# Swap by swap: a nanobody against a nitrite reductase subunit

The target was the small subunit of a bacterial assimilatory nitrite reductase [NAD(P)H].

Target sequence: MSKALRSKTRLFRVAKVDEIKPGHRKVVNIEGREVAVVNLNGRFYAMDNRCPHAGFPLTYAPIYKGMIICPNHGWMFSAETGECKTNPSCRLKTYKVLTNGKYIKVEL

Starting nanobody, numbered sequentially along the chain: QVQLVESGGGSVQAGGSLRLSCAASGNNYRILTMGWFRQGPGKEREGVASIVISRGISYYTDSVKGRFTISQDNAKNTIYLQMNSLKPEDTAMYFCAGVFVPRDSDDPSGIRQYWGRGTQVTVSS

Predicted starting complex, target first:
Amino acid sequence: MSKALRSKTRLFRVAKVDEIKPGHRKVVNIEGREVAVVNLNGRFYAMDNRCPHAGFPLTYAPIYKGMIICPNHGWMFSAETGECKTNPSCRLKTYKVLTNGKYIKVEL
Amino acid sequence: QVQLVESGGGSVQAGGSLRLSCAASGNNYRILTMGWFRQGPGKEREGVASIVISRGISYYTDSVKGRFTISQDNAKNTIYLQMNSLKPEDTAMYFCAGVFVPRDSDDPSGIRQYWGRGTQVTVSS
């Protein structure tokens, strides 16, 4: 059986590098998905903008030392890996980020 | 270390109002978020309202929007929940919770969530 369904990822330009200052984020809609793009100390990370616990938006969630804290139940996620400190069986989906120094692209 | 103490619970007739308070104590911590949760008879604990302390941005569960207001007094490390137009369905033990970070540590493992003991709210029809 030949399957043309090998995962095909696409790159989406979401911002210029200087558009998202360190410690800031931009929430974008990519093909119906809310994706948060976060600048942490000059590195960019991308993740679902919805907490996987109850779907609560992370738009204004505090970020401290690389951890995103969902305001609803206080669940804590690594911005880099999506791992949940609060419940290790739960993960925040993350996306690959590519940059050429001028533009930020997210791979879906 | 960090303690959260709720007050202001009690009994009230439907349509009435109550104001809950939650005072946080503890030195060398910064508060990231605080919020209210409730657990009614035979129900799972649910989030009611929360606030991002540094931004003052509030979130509410749908069943309380327009009736409940969360607020903060940062000088007292205290949040409040103003509960208006109370319904029998609001009867629950109300818990305060918050996420705190040590001021003197760079280690993210020091971020912790703390819970109060709860305060009972009973709304009679």

All structures and binding effects here were computed, not measured.

## The CDR loops around target Tyr60, Tyr64 and Pro71

When p.Tyr59His/p.Val101Arg/p.Arg112Lys was modeled on the binder in trial 1, the complex was destabilized relative to the baseline (the best design so far, here the starting one). Binder Tyr59 in CDR2 had rested against target Phe56 and Pro71. In CDR3, Val101 had met target Tyr64, while Arg112 only grazed target Met76. The variant could not be placed reliably, so the contacts offered no explanation.

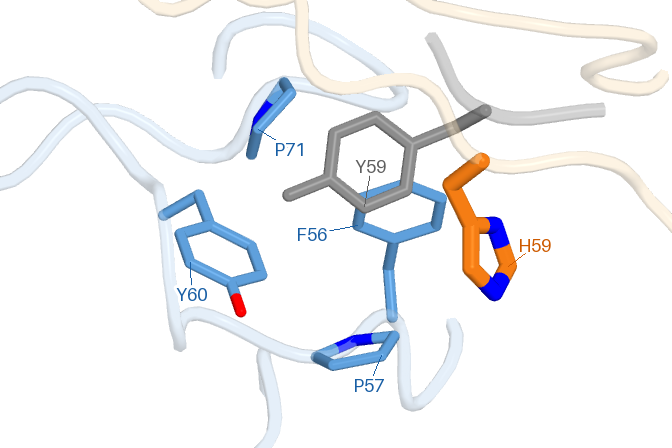
Close-up of p.Tyr59His, with the old side chain gray, the new one orange, and target Phe56, Pro57, Tyr60 and Pro71 blue. Here and below, any dashes link polar atoms that lie close in one sampled model; the text follows the consensus of the predictions, so the two can differ.

Trial 2 compared p.Arg30Ser/p.Ile57Val/p.Arg112Tyr with the baseline, and the computed outcome was negative for binding. Binder Arg30 in CDR1 had leaned on target Tyr64, and Ile57 in CDR2 on target Tyr60. Shorter side chains may have covered those rings less well, but no dependable pose emerged to confirm that.

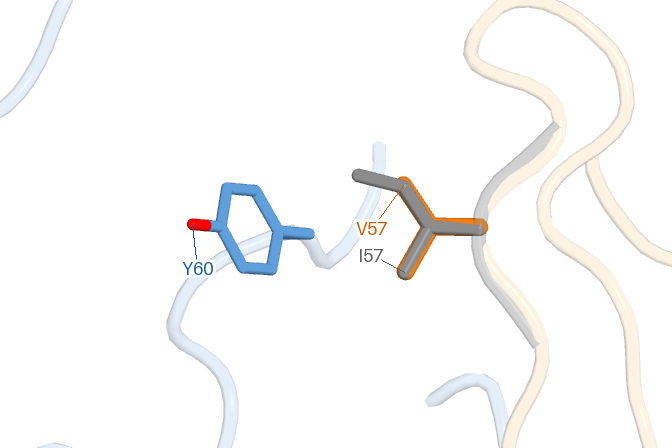
The p.Ile57Val swap beside target Tyr60, with the variant laid onto the baseline pose.

In trial 3, modeling suggested that, upon p.Ser50Asp/p.Val101Trp/p.Arg112Phe, the binder lost affinity. Ser50 in CDR2 had hydrogen-bonded to the backbone of target Pro71. A proline backbone offers only an acceptor, which a charged aspartate cannot satisfy. The binding geometry was uncertain, though, and the bulky CDR3 aromatics could equally have been responsible.

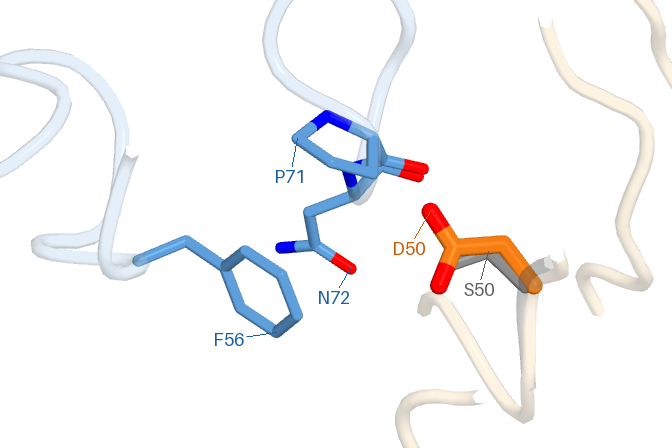
The p.Ser50Asp swap near target Phe56, Pro71 and Asn72, overlaid on the baseline pose.

The p.Arg103Asp variant in trial 4 was predicted to engage the target about as strongly as the baseline did. Neither side chain at this CDR3 position held a steady contact. Elsewhere, the changes included binder Val52 moving from target Pro71 to Tyr60 and binder Ser50 losing its hydrogen bond. The swap was not kept.

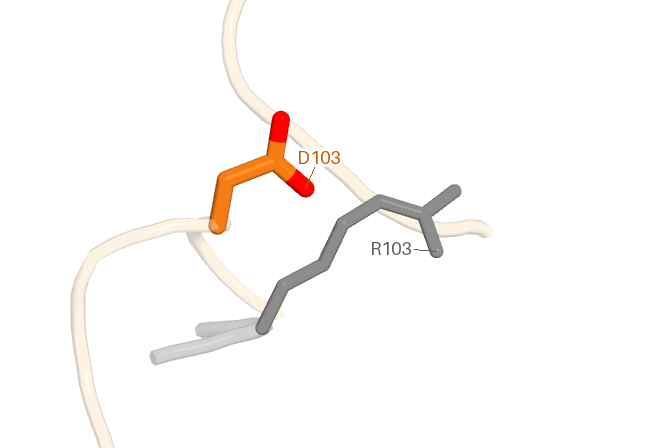
The p.Arg103Asp swap, with no target residue close enough to draw.

Trial 5 was p.Arg30Val/p.Tyr59Val/p.Val99Thr, and the predicted verdict was an impaired binder. Val99 in CDR3 had sat against target Ile69 and Gly74, where threonine would bring a hydroxyl to a largely nonpolar contact. The new valines also had less reach than binder Arg30 and Tyr59. Without a trustworthy pose, these remained possibilities.

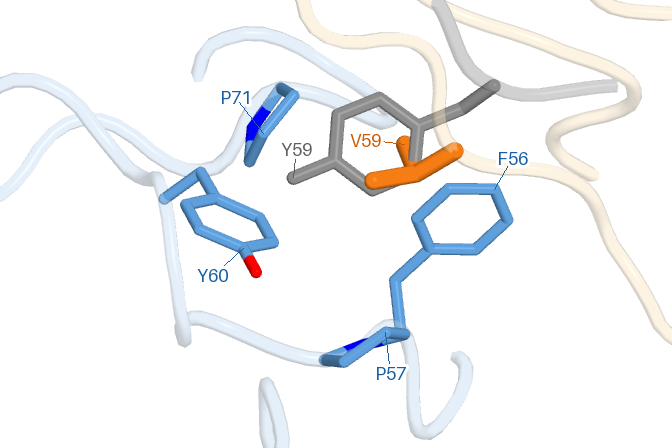
The p.Tyr59Val swap with target Phe56, Pro57, Tyr60 and Pro71.

For p.Arg55Leu in trial 6, predicted binding was steady. Arg55 in CDR2 had lain against target Tyr60, whereas leucine found no lasting partner. The pose shifted: binder framework residue Phe37 left target His73 and picked up target Phe56 and Pro71, while binder Leu32 traded target Ile69 for Tyr64. Gains and losses apparently balanced, and the baseline stayed.

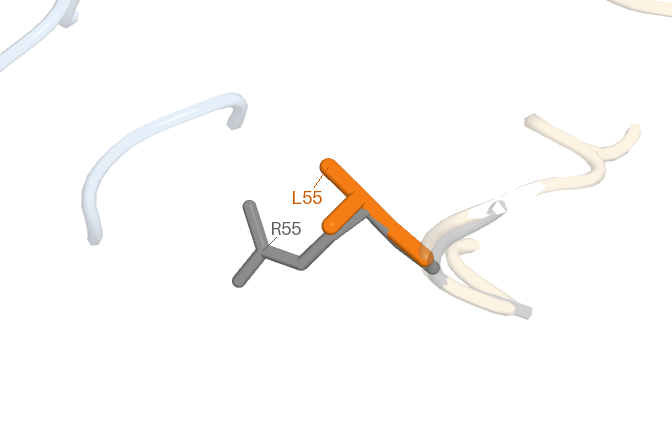
The p.Arg55Leu swap, with the old binder laid onto the new pose and no target residue near enough to draw.

## CDR1 and CDR2 at target Pro62 and Pro71, CDR3 at target Lys85

When p.Thr33Ile/p.Tyr59Thr/p.Ser109Gly was modeled in trial 7, the complex was destabilized. Thr33 in CDR1 had touched target Pro62 and Pro71, and Ser109 in CDR3 had made a backbone hydrogen bond to target Lys85. The new arrangement was unresolved. Every variant lacking binder Tyr59 had fared worse, suggesting that its ring mattered, although it was never swapped alone.

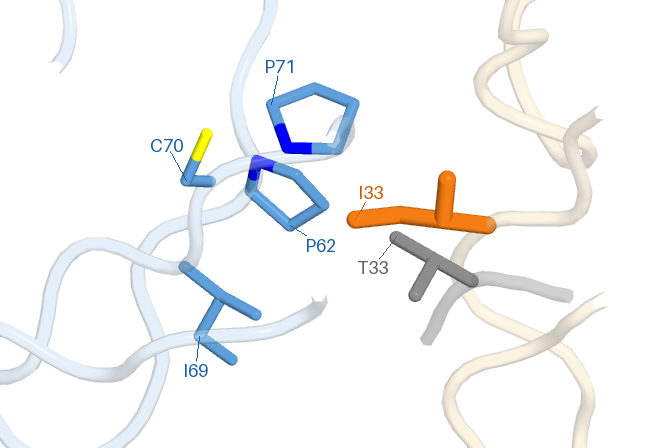
The p.Thr33Ile swap among target Pro62, Ile69, Cys70 and Pro71.

Trial 8 set p.Leu32Ile/p.Val52Phe/p.Ser109Gly against the baseline, with a computed outcome that was negative for binding. Leu32 in CDR1 had contacted target Pro62 and Ile69, and Val52 in CDR2 had fitted against target Pro62 and Pro71. Phenylalanine may have been too large there, or glycine may have loosened CDR3, but the modeled complex was too uncertain to tell.

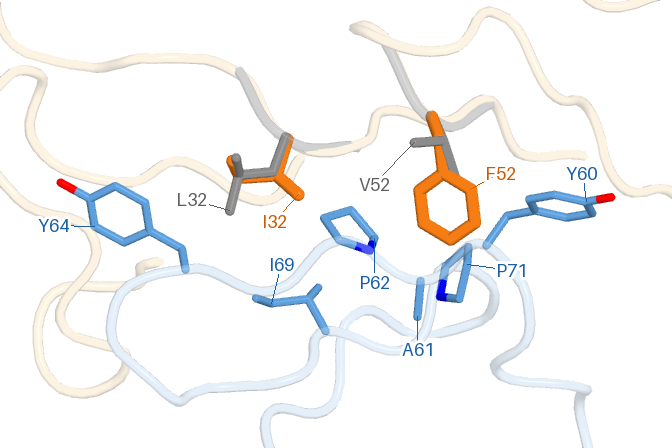
The p.Leu32Ile/p.Val52Phe swaps on the baseline pose, near target Tyr60, Pro62, Ile69 and Pro71.

Modeling in trial 9 suggested that, upon p.Ser50Ala, the binder lost affinity. Alanine removed only the hydroxyl that had bonded to the backbone of target Pro71. No reliable pose was obtained, but this isolated change suggested that binder position 50 benefited from a hydrogen-bond donor.

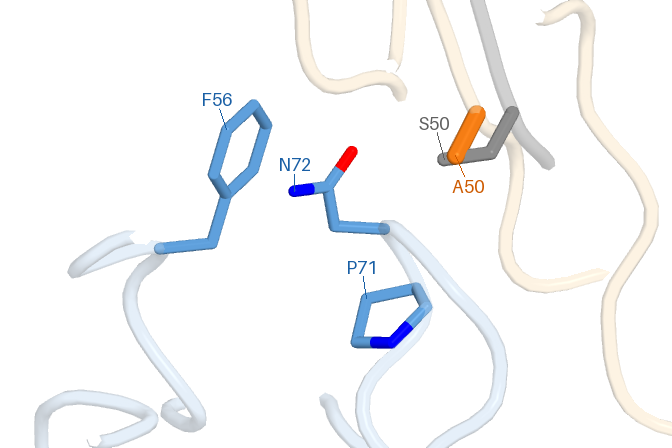
The p.Ser50Ala swap facing target Phe56, Pro71 and Asn72.

The p.Arg55Gly/p.Ser109Asp/p.Ile111Gln variant in trial 10 was predicted to engage the target less strongly than the baseline did. Ile111 in CDR3 had nestled among target Tyr64, Met67 and Met76, with a backbone hydrogen bond to target Lys85. Polar glutamine seemed a poor match for that greasy patch, though the accompanying swaps and an unsettled pose left the cause open.

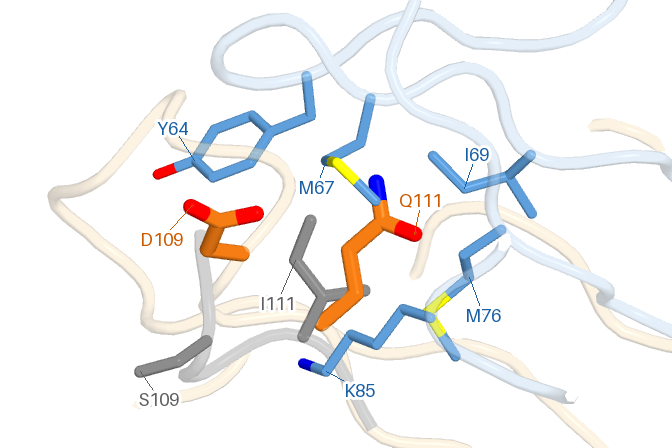
The p.Ser109Asp/p.Ile111Gln swaps on the baseline pose, with target Tyr64, Met67, Met76 and Lys85.

Trial 11 was p.Thr33Ile/p.Ser50Arg/p.Pro102Glu, and the predicted verdict was a greatly improved binder. It became the baseline. Binder Ile33 kept threonine's contacts with target Pro62 and Pro71 and added target Ile69, which binder Leu32 released. Binder Arg50 hydrogen-bonded to the backbone of target Pro71 and Asn72 and lay along both. In CDR3, Pro102 had only brushed target Tyr64, and Glu102 had no stable contact.

The likely gains were better nonpolar coverage and a longer donor reaching the target's backbone carbonyls, but this trial could not divide the credit. Binder Ile33 had also appeared in trial 7, so a losing combination did not condemn each of its swaps.

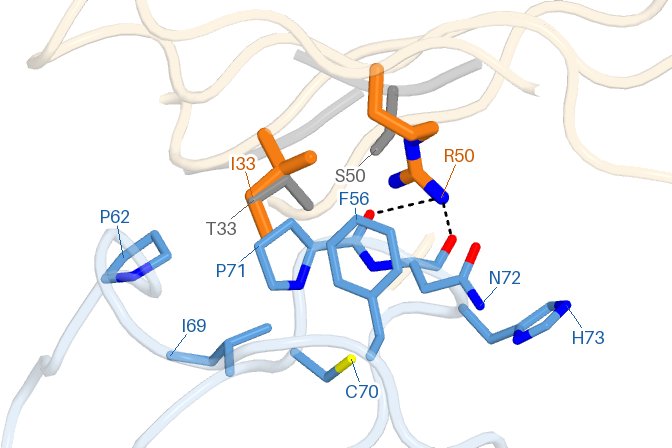
The p.Thr33Ile/p.Ser50Arg swaps with target Pro62, Ile69, Pro71, Asn72 and their neighbors.

## Target Lys65 and the nonpolar surface around Ile69

For p.Arg103Asp on this baseline, in trial 12, predicted binding was higher, and the swap was carried forward. Binder Arg103 had lacked a steady partner, whereas Asp103 formed a salt bridge with target Lys65. The same swap had been neutral in trial 4, so the intervening changes may have positioned CDR3 to use the charge.

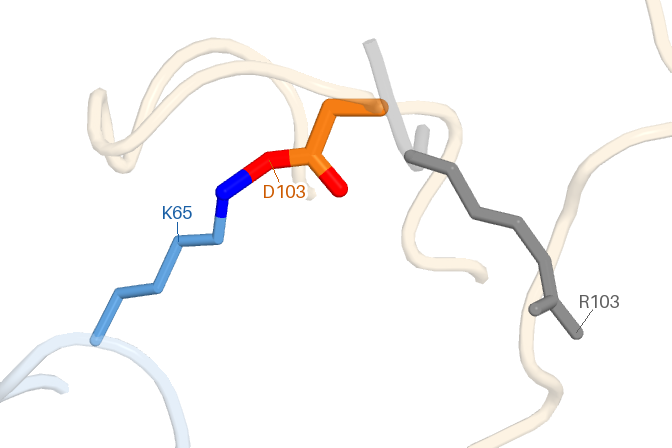
The p.Arg103Asp swap beside target Lys65.

When p.Ile33Ser was modeled in trial 13, the complex was strongly destabilized. Serine still reached target Pro71 but lost Pro62 and Ile69, and the bridge from binder Asp103 to target Lys65 also disappeared. This single swap suggested that hydrophobic bulk at binder position 33 both filled the local patch and steadied contacts farther away.

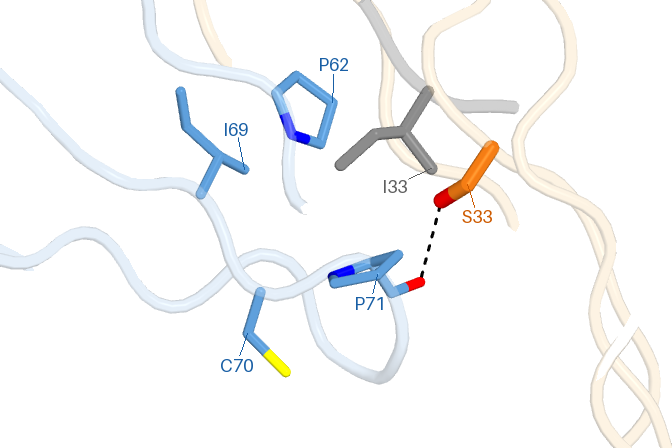
The p.Ile33Ser swap among target Pro62, Ile69, Cys70 and Pro71.

Trial 14 compared p.Asn28Thr/p.Arg50Ser/p.Ile111Val with the baseline, and the computed outcome was negative for binding. Position 28 in CDR1 made no lasting contact either way. Binder Ser50 kept the bond to target Pro71 but lost arginine's hold on target Asn72. Binder Val111 touched target Lys65 and made a backbone bond to target Lys85, yet gave up isoleucine's contacts with target Tyr64, Met67 and Met76. Either loss could have outweighed the extra packing gained by binder Leu32 and Val99.

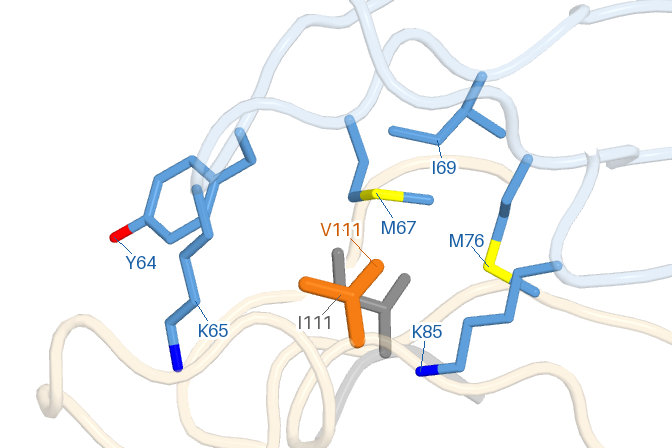
The p.Ile111Val swap with target Tyr64, Lys65, Met67, Met76 and Lys85.

In trial 15, modeling suggested that, upon p.Val101Glu/p.Asp103Val/p.Pro108Ala, the binder lost a great deal of affinity. Binder Glu101 took over the salt bridge to target Lys65, which binder Val103 hardly reached, but gave up valine's contact with target Tyr64. Ala108 in CDR3 stayed against target Met67 and added a backbone bond to target Lys85. Meanwhile, binder Arg30 and Leu32 lost target Tyr64 and Pro62, respectively. The new polar contacts apparently did not repay the lost packing.

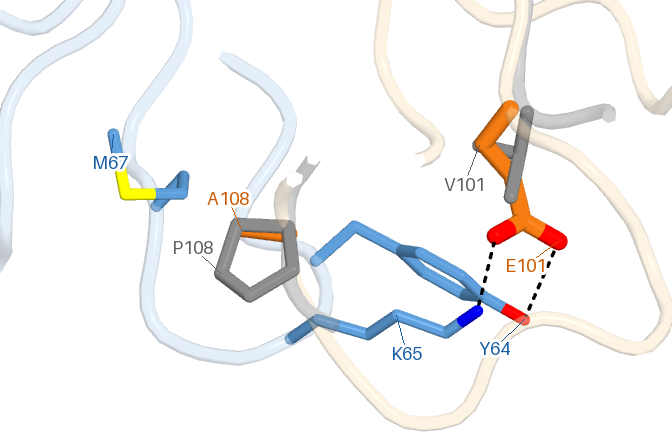
The p.Val101Glu/p.Pro108Ala swaps near target Tyr64, Lys65 and Met67.

## CDR1 and CDR3 around target Tyr64

The p.Arg30Asn/p.Arg55Leu/p.Val101Gly variant in trial 16 was predicted to engage the target more strongly than the baseline did, and replaced it. Binder Asn30 and Leu55 preserved the contacts with target Tyr64 and Tyr60, respectively, while binder Gly101 only skimmed target Tyr64. The contacts did not explain the gain. Shedding positive charge might have suited this lysine- and arginine-rich target, although p.Arg55Leu alone had been neutral on the starting design.

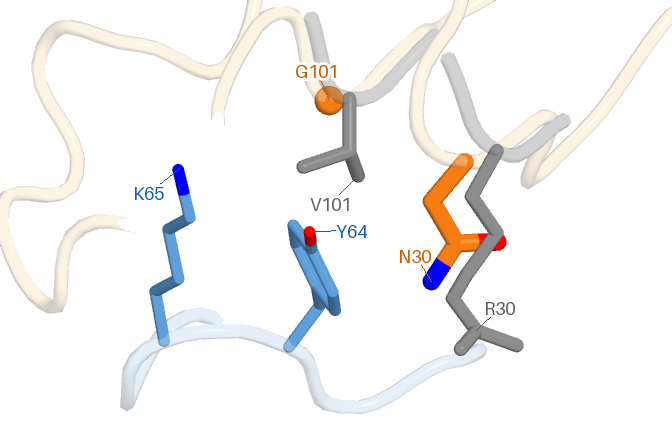
The p.Arg30Asn/p.Val101Gly swaps beside target Tyr64 and Lys65.

Trial 17 was p.Leu32Pro, and the predicted verdict was an impaired binder. Proline retained leucine's contacts with target Pro62 and Tyr64 and added target Ile69, and CDR3 gained backbone hydrogen bonds. However, binder Asn30 left target Tyr64, and binder Arg50 lost a hydrogen bond to target Asn72. Proline's constrained backbone may have distorted CDR1 enough to outweigh the additions.

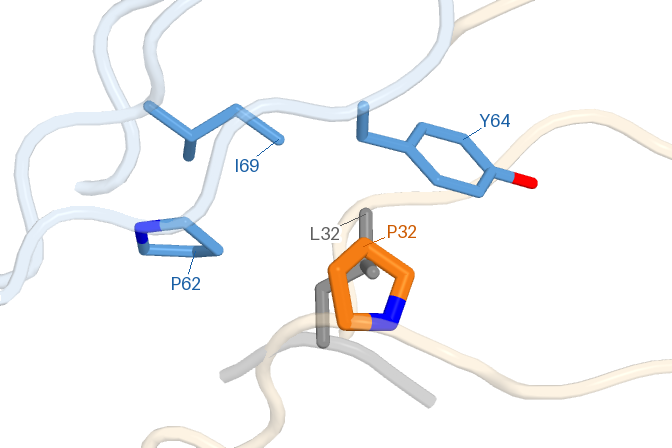
The p.Leu32Pro swap with target Pro62, Tyr64 and Ile69.

For p.Ile33Ser/p.Ser105Glu/p.Ile111Met in trial 18, predicted binding was far lower. Ser105 in CDR3 had made a backbone hydrogen bond to target Lys65, and binder Ile111 had covered target Tyr64, Lys65, Met67 and Met76. The variant had no credible placement. Since p.Ile33Ser alone had been very costly, the result said little about the other swaps.

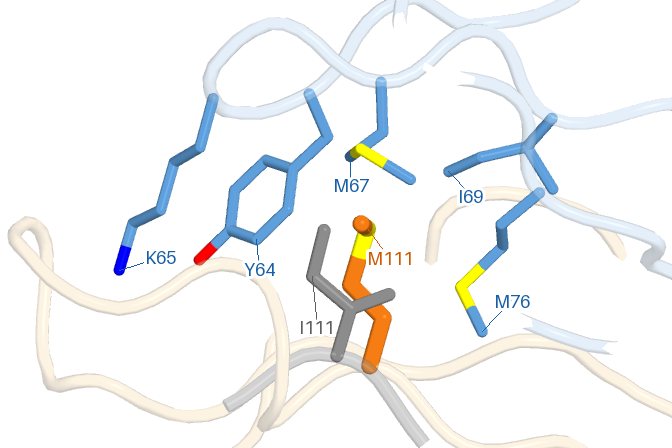
The p.Ile111Met swap among target Tyr64, Lys65, Met67, Ile69 and Met76.

## The interface as a whole

The best design came from trial 16 and carried p.Arg30Asn/p.Thr33Ile/p.Ser50Arg/p.Arg55Leu/p.Val101Gly/p.Pro102Glu/p.Arg103Asp. It was predicted to bind far better than the starting nanobody, with a confidently modeled interface.

Final sequence: QVQLVESGGGSVQAGGSLRLSCAASGNNYNILIMGWFRQGPGKEREGVARIVISLGISYYTDSVKGRFTISQDNAKNTIYLQMNSLKPEDTAMYFCAGVFGEDDSDDPSGIRQYWGRGTQVTVSS

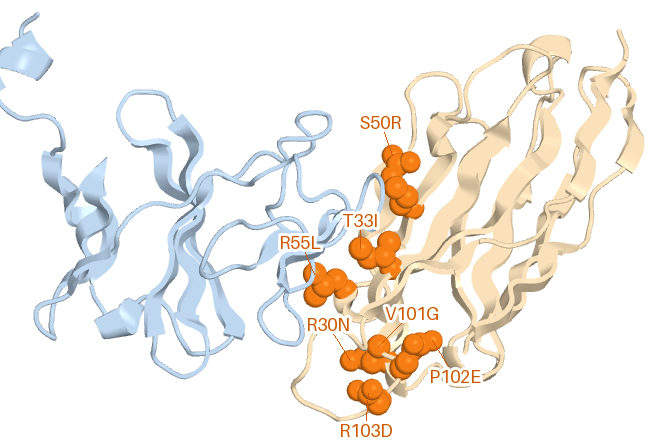
The final complex, with the target pale blue, the binder pale orange and side chains that differ from the start as orange spheres.

The predictions favored a binder that covered the target's nonpolar surface and added well-placed polar contacts. The clearest preference was a hydrophobic side chain at binder position 33, where isoleucine spanned target Pro62, Ile69 and Pro71. Binder position 50 favored a hydrogen-bond donor, with arginine reaching target Asn72. Once those residues and binder Glu102 were present, aspartate at binder position 103 was favored opposite target Lys65.

Less directly, combined swaps supported keeping binder Ile111 against target Tyr64, Met67 and Met76, aromatic Tyr59 against target Phe56 and Pro71, and compact Val52 against target Pro62 and Pro71. The binder's arginines at 30 and 55 appeared dispensable.

On the binder, the predictions disfavored serine at 33, alanine at 50 and proline at 32. They also went against combinations that gained polar contacts while giving up packing on target Pro62 and Tyr64.